The target was the secretion system C-terminal sorting domain-containing protein from Paracoccaceae, possibly a single domain of it. Its binding site spanned strands, loops and a short helical segment, mixing hydrophobic and charged side chains.

Target sequence: MSTVVSGVAFAGSDDTQITLESYDGTLFLVGQLDDVKNGFYLIDVEGLGVLTVDTTKVICNGSACPSSS

Starting antibody Fv: VH: QVQLQESGPGLVAPSQSLSITCTVSGFSLTDSAMNWVRQPPGKGLEWLGMILDDRATTYNSALKSRLSISKDNSKSQVFLKMNSLHTDDTARYYCARLDSSLLGYWGQGTTLTVSS VL: DIVLTQSPASLSASVGETVTITCRASGNIGSSVAWYQQKQGKSPQLLVYSASNLADGVPSRFSGSGSGTQYSLKINSLQPEDFGSYYCQHDFYTPYTFGGGTKLEIK

Modelled complex:
Amino acid sequence: MSTVVSGVAFAGSDDTQITLESYDGTLFLVGQLDDVKNGFYLIDVEGLGVLTVDTTKVICNGSACPSSS
Amino acid sequence: QVQLQESGPGLVAPSQSLSITCTVSGFSLTDSAMNWVRQPPGKGLEWLGMILDDRATTYNSALKSRLSISKDNSKSQVFLKMNSLHTDDTARYYCARLDSSLLGYWGQGTTLTVSS
Amino acid sequence: DIVLTQSPASLSASVGETVTITCRASGNIGSSVAWYQQKQGKSPQLLVYSASNLADGVPSRFSGSGSGTQYSLKINSLQPEDFGSYYCQHDFYTPYTFGGGTKLEIK
């Protein structure tokens, strides 16, 4: 049982919220995109803080996701 | 061809600080994620942290108050600093390149002994 | 932080046997599991990434499998050069963690 809870955007914008889905489809991270650098997403997940996620391991969903680059 | 080489002091007294340098070649340090891993004698591997750039580092949760990772892209060097050393910090210290997938390239490691 | 529980901690097997090492994660890691082999006195070497993909140059007698929280490394037709220690590692997001290791001795 995998549970992902979307945080409430505070004063910020839902425009930076993304969902990172593992390729096996079993794991989702929802959070605010802080940055993309050196092949990693830096995602601020409520309750966990800023996580560093390898871009090759996930599908990025949301308007803030970079286009395929 | 990718190479990573660690160098450090070898022997340090308790309560002092550790500084280890990883010198790299064969790839762009500027564009790479670099990791530090240690292994106490006879024990398993322990991830210490990763640096993307000066403002993007992440650390082992249990050790983060004592660790600092930095790099100098112009010298192709990555630095590990650890404060307040204990004898339990005795280990072989490795730098490792993460190439958008995993820790695929490792240095040979350098041994640190913490002893009075 | 994700804790990886590796079993067995050690095992002995004969040349030609098949062995299986397991790695259980404290939470779902999306098949973001690597397996490393470490021979005495050497740096770790990557065997498997993303749970089931063999790294370049790794013999096909090695295979990885699993999903969710349960993963395995299998070595078919064990060879003398396969002795050493084996570690699983998760790498979905930082902090990364390693399993406690499995020491494989060949008899």

All structures and effects described here were predicted, and none was measured. Each mutant was built on, and compared with, the best design so far, termed the template. H: and L: mark the binder's heavy and light chains, each numbered sequentially; unprefixed residues belong to the target.

## Mutant 1: H:S32Y/L:F92T

H:Ser32 made a backbone hydrogen bond to Asn38, while L:Phe92 packed against Ser22, Leu27, Leu29 and Val58. The mutant complex was predicted to be much looser than the template's. H:Tyr32 only grazed Asn38, and neighboring residues lost contacts with Asn38 and Phe40. L:Thr92 kept Leu27 and gained a backbone bond to Asp54. Polar threonine may have suited the leucine patch poorly, but neither replacement was isolated.

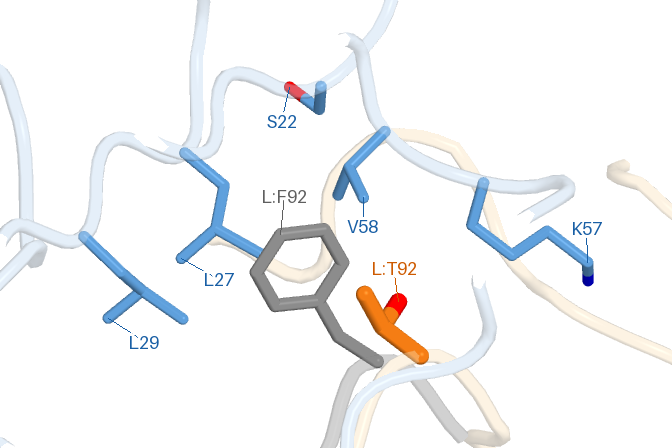
L:F92T near Ser22, Leu27, Leu29, Lys57 and Val58, with the old side chain gray, the new one orange and target residues blue. The close-ups each come from a single predicted structure, whose polar contacts are dashed; the text follows the consensus of the predictions, so the two can differ.

## Mutant 2: L:S32E

L:Ser32 in CDR-L1 lay at the edge of contact with Lys57. Predicted affinity improved, and this mutant became the template. L:Glu32 packed against Lys57 and formed a salt bridge, while L:Asp91 added a backbone bond to it. The longer, negative side chain probably supplied reach and complementary charge that serine lacked.

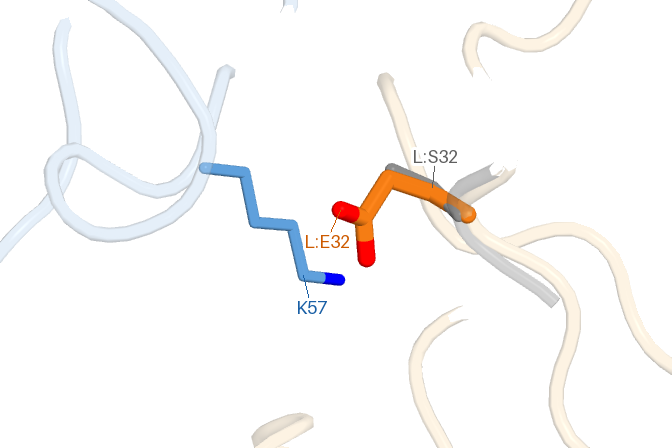
L:S32E beside Lys57.

## Mutant 3: H:L98Y

H:Leu98 in CDR-H3 had no persistent target contact. The mutant was predicted to bind about as favorably as the template, which was retained. H:Tyr98 packed against Phe40 and Asp54 and hydrogen-bonded to Asp54 and Lys57, while L:Phe92 lost its contact with Lys57. The cost of displacing water from the charged groups may have offset the new bonds.

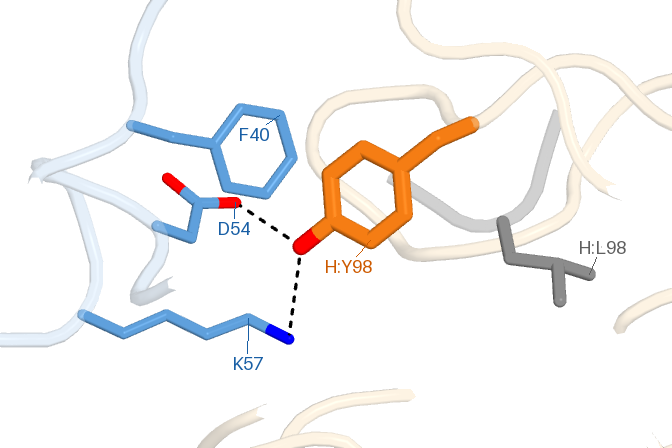
H:L98Y with Phe40, Asp54 and Lys57.

## Mutant 4: H:A33V/L:F92I

H:Ala33 rested on Phe40, and L:Phe92 touched Ser22, Leu27, Leu29, Lys57 and Val58. Binding was expected to rise, and both replacements entered the template. H:Val33 stayed on Phe40, whereas L:Ile92 retained only Leu27. L:Ser31 gained a backbone bond to Asp24, but H:Thr30 and H:Ser32 lost theirs to Asn38. The branched side chains may have fitted better despite the lost contacts, though their contributions could not be separated.

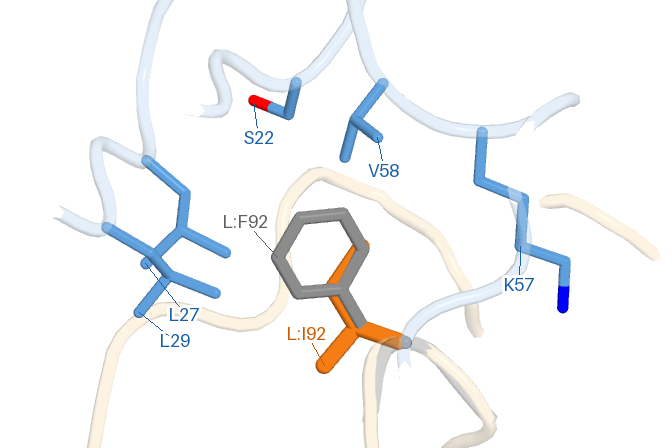
L:F92I among Ser22, Leu27, Leu29, Lys57 and Val58.

## Mutant 5: H:L98Y/L:G30A/L:Y93F

H:Leu98 now touched Phe40, L:Gly30 skimmed Ser22, Asp24, Thr26 and Leu27, and L:Tyr93 packed against Leu27, Leu29 and Leu51. The replacements were expected to leave complex stability essentially unchanged, and none was kept. H:Tyr98 again bonded to Asp54 and Lys57. L:Ala30 gained packing on Leu27 as L:Phe93 lost it, and L:Ser31 lost its backbone bond to Asp24. Gains and losses possibly cancelled.

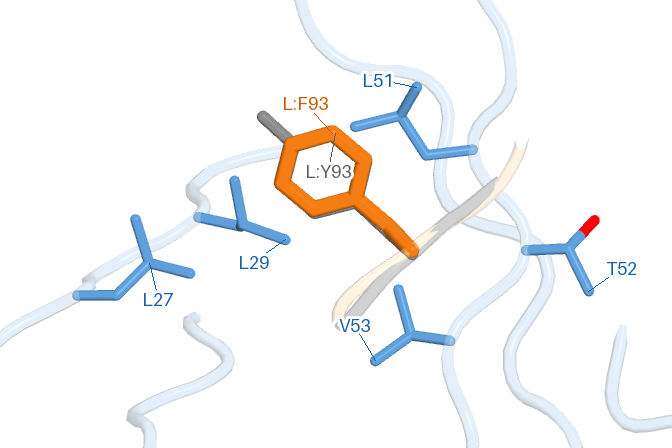
L:Y93F near Leu27, Leu29, Leu51, Thr52 and Val53.

## Mutant 6: H:D99Y/L:S31G/L:I92F

H:Asp99 lacked a stable contact, L:Ser31 bonded to Asp24 through backbone and side chain, and L:Ile92 touched Leu27. The predicted consequence was weakened binding, so the template stood. H:Tyr99 scarcely reached Lys57, and L:Gly31 kept only the backbone bond. L:Phe92 recovered its broad packing, but L:Tyr93 lost Leu27 and Leu29. The missing serine hydroxyl or competition between neighboring rings could have contributed.

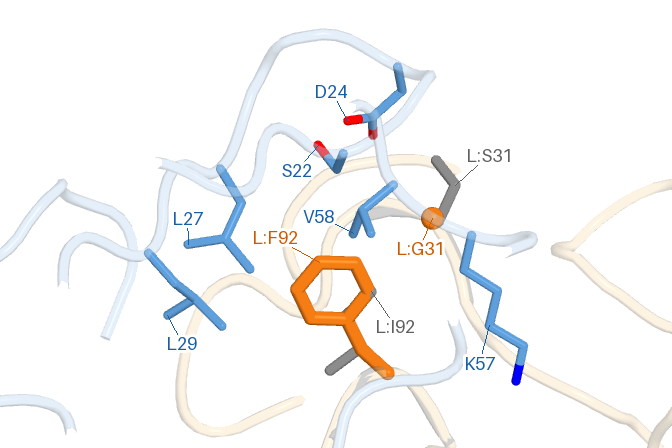
L:I92F and L:S31G with Ser22, Asp24, Leu27, Leu29, Lys57 and Val58.

## Mutant 7: H:S101K/L:Y96F

H:Ser101 hydrogen-bonded to Asp54 and packed against Lys57, while L:Tyr96 brushed Phe40. The modelled complex was likely far looser, and the mutant was dropped. Its binding pose was too uncertain to assign contacts. A long, positive side chain beside Lys57 might have caused crowding and repulsion, but a role for the lost tyrosine hydroxyl could not be excluded.

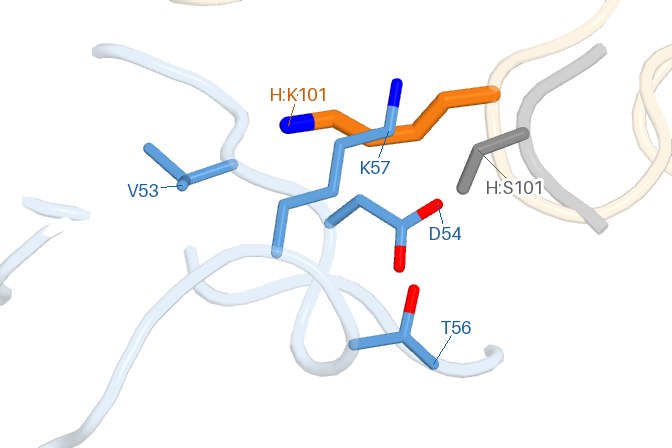
H:S101K, overlaid on the earlier design's pose, near Val53, Asp54, Thr56 and Lys57.

## Mutant 8: L:Y93F

L:Tyr93 in CDR-L3 lay against Leu27, Leu29 and Leu51. Computed affinity was about unchanged, and tyrosine was retained. L:Phe93 kept Leu27 and Leu51 but not Leu29. The ring, rather than its hydroxyl, appeared to matter on this hydrophobic surface.

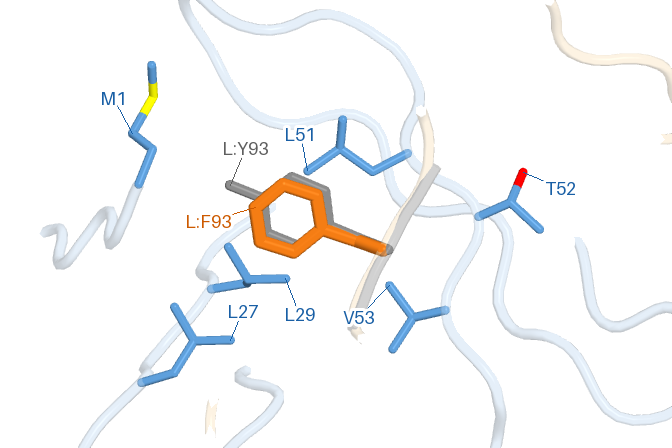
L:Y93F with Met1, Leu27, Leu29, Leu51, Thr52 and Val53.

## Mutant 9: L:I92L

L:Ile92 packed against Leu27 alone. The mutant was predicted to bind less favorably than the template and was set aside. L:Leu92 kept Leu27 and added Lys57 packing and a backbone bond to Asp54, but L:Tyr93 again lost Leu27 and Leu29. Because leucine and isoleucine are isomers, this suggested that side-chain shape influenced how the adjacent ring was seated.

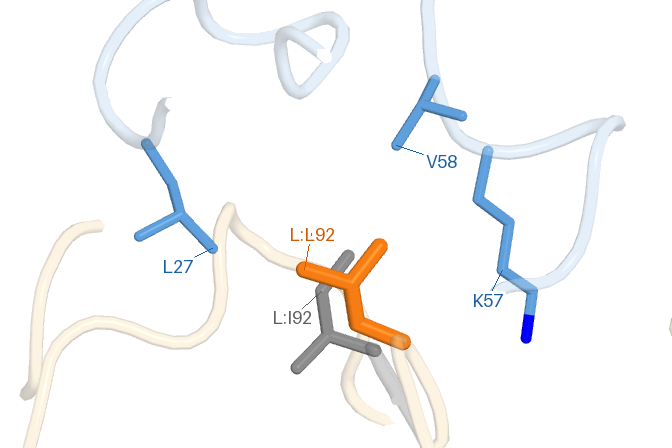
L:I92L beside Leu27, Lys57 and Val58.

## Mutant 10: H:L52Y/L:Y96R

H:Leu52 in CDR-H2 packed against Phe40 and Thr52 and made a backbone bond to Asn38; L:Tyr96 had marginal contact with Phe40. Binding was expected to fall sharply, and neither replacement was kept. L:Arg96 formed a salt bridge with Asp54, but H:Tyr52 retained only Phe40, which H:Val33 no longer touched. Light-chain contacts with Asp24 and Thr26 also diminished. Either replacement may have shifted the binder across the site.

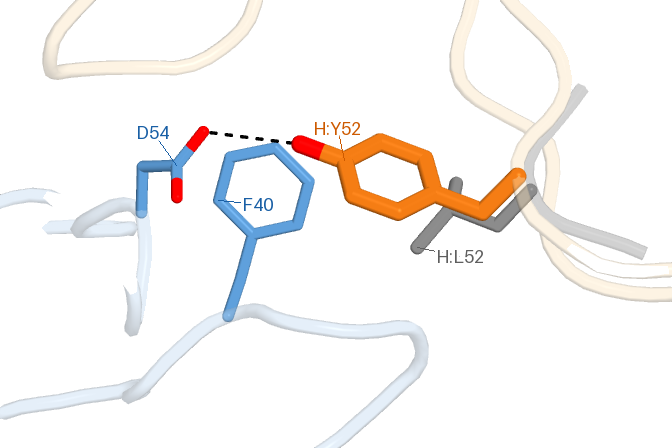
H:L52Y near Phe40 and Asp54, with the old binder overlaid on the new pose.

## Mutant 11: H:D31N/H:L98Y/L:N28H

H:Asp31 had no lasting contact, H:Leu98 touched Phe40, and L:Asn28 packed against Thr26 and Leu27 while bonding to the Thr26 backbone. The replacements were expected to strengthen the complex, and all three entered the template. H:Asn31 grazed Asn38, H:Tyr98 reached Phe40, Asp54 and Lys57, and L:His28 kept the packing without the hydrogen bond. H:L98Y alone had been neutral on an earlier template, so the gain may have depended on its partners or the changed background; the contacts did not settle this.

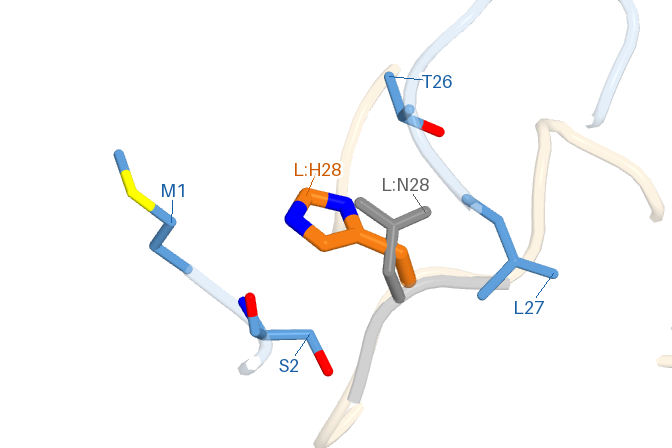
L:N28H with Met1, Ser2, Thr26 and Leu27.

## Mutant 12: H:L52F/L:D91P

H:Leu52 contacted Lys37, Asn38, Phe40 and Thr52, while L:Asp91 held Lys57 through a salt bridge and a backbone bond. The predicted consequence was greatly weakened binding, leaving the template in place. L:Pro91 made no stable contact. H:Phe52 packed against Asn38, Phe40 and Thr52 but lost the backbone bond, and the Lys37 salt bridge moved from H:Asp53 to H:Asp54. Both the lost charge pair at Lys57 and the altered CDR-H2 fit were plausible causes.

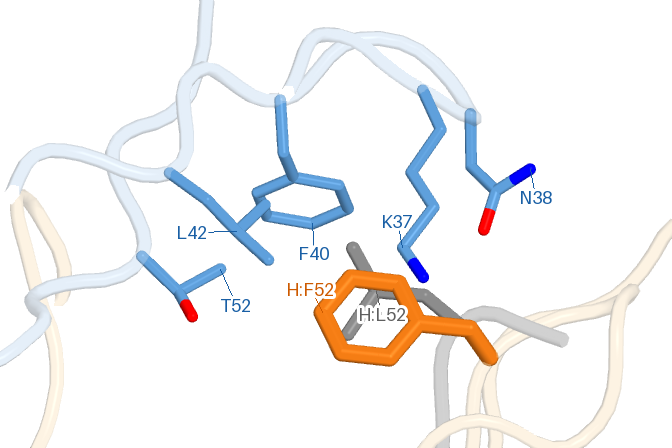
H:L52F among Lys37, Asn38, Phe40, Leu42 and Thr52.

## Mutant 13: H:S101V/L:T94H

H:Ser101 hydrogen-bonded to Asp54 and Thr56, and L:Thr94 packed against Thr52 and bonded twice to its backbone. The mutant complex was predicted to be much looser, and it was discarded. H:Val101, lacking a hydroxyl, had no persistent contact. L:His94 touched Leu51 and bonded to Thr52, but the backbone pairing disappeared. Both positions probably favored small hydroxyl-bearing residues, although neither was tested alone.

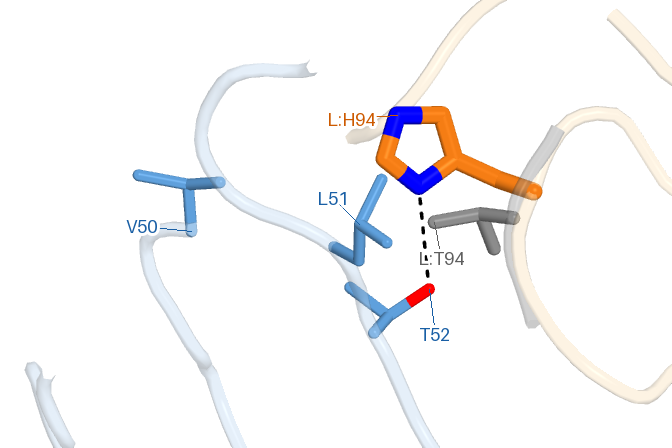
L:T94H near Val50, Leu51 and Thr52.

## Mutant 14: L:G30S/L:E32Y/L:I92V

L:Gly30 skimmed Ser22, Asp24 and Thr26, L:Glu32 formed a salt bridge with Lys57, and L:Ile92 touched Leu27. Predicted affinity was greatly reduced, and the template was kept. L:Ser30 bonded to Ser22 and Thr26, and L:Tyr32 to the Lys57 backbone, but the salt bridge was gone and L:Val92 hardly reached Leu27. The new hydrogen bonds apparently could not make up for lost charge pairing and packing.

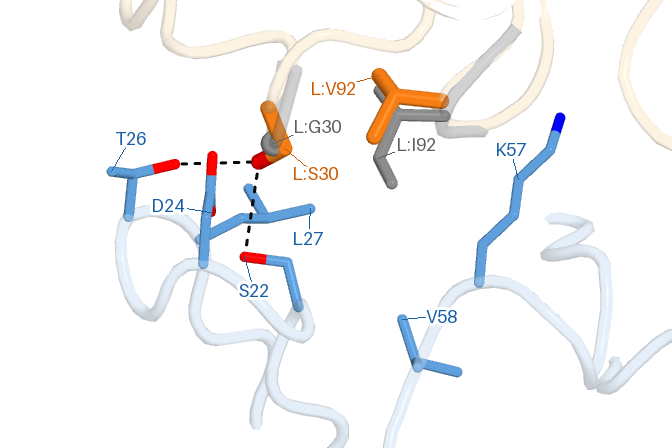
L:G30S and L:I92V with Ser22, Asp24, Thr26, Leu27, Lys57 and Val58.

## Mutant 15: H:L52T/L:Y93V

H:Leu52 contacted Lys37, Asn38, Phe40 and Thr52, and L:Tyr93 covered Leu27, Leu29 and Leu51. The mutant was predicted to bind far less favorably and was not adopted. H:Thr52 kept only Phe40, H:Asp53 lost its salt bridge with Lys37, and L:Val93 touched only Leu51 and Val53. The smaller side chains probably left their surfaces underfilled, though their effects were not separated.

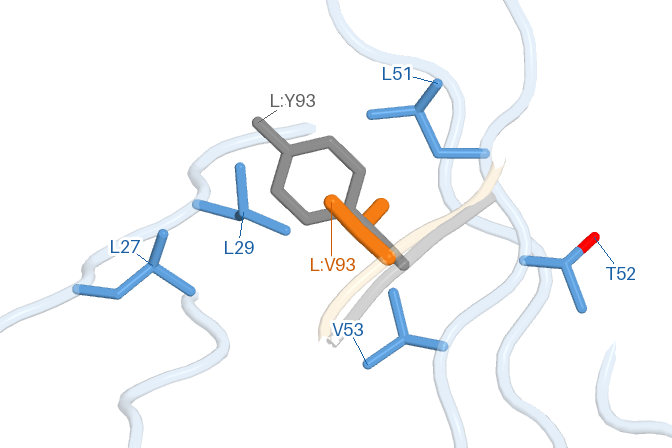
L:Y93V near Leu27, Leu29, Leu51, Thr52 and Val53.

## Final design and target preferences

The best design was mutant 11, carrying H:D31N/H:A33V/H:L98Y/L:N28H/L:S32E/L:F92I. It was predicted to bind far better than the starting Fv, with a confidently modelled interface.

Final sequence: VH: QVQLQESGPGLVAPSQSLSITCTVSGFSLTNSVMNWVRQPPGKGLEWLGMILDDRATTYNSALKSRLSISKDNSKSQVFLKMNSLHTDDTARYYCARYDSSLLGYWGQGTTLTVSS VL: DIVLTQSPASLSASVGETVTITCRASGHIGSEVAWYQQKQGKSPQLLVYSASNLADGVPSRFSGSGSGTQYSLKINSLQPEDFGSYYCQHDIYTPYTFGGGTKLEIK

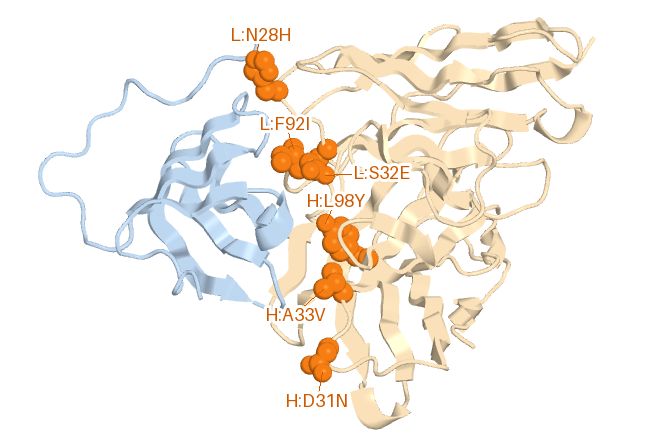
The final complex, with the target pale blue, the binder pale orange and side chains differing from the start shown as orange spheres.

The predictions favored acidic partners for the target's lysines: L:Glu32 and L:Asp91 at Lys57, and H:Asp53 at Lys37. On the Leu27, Leu29 and Leu51 patch, they favored isoleucine at L:92 beside an aromatic ring at L:93. Phe40 was covered by H:Val33, H:Met50, H:Leu52 and H:Tyr98. Small hydroxyl-bearing residues appeared to suit the polar positions, with L:Ser31 at Asp24, L:Thr94 at Thr52, and H:Ser101 at Asp54 and Thr56.

The predictions argued against leucine at L:92 and against combinations that removed an acid from Lys57, replaced H:Leu52 or H:Ser101, or shrank the L:93 ring. Most of this evidence came from multiple replacements, so individual blame remained uncertain. Added contacts alone did not ensure a predicted gain, particularly when they displaced existing ones.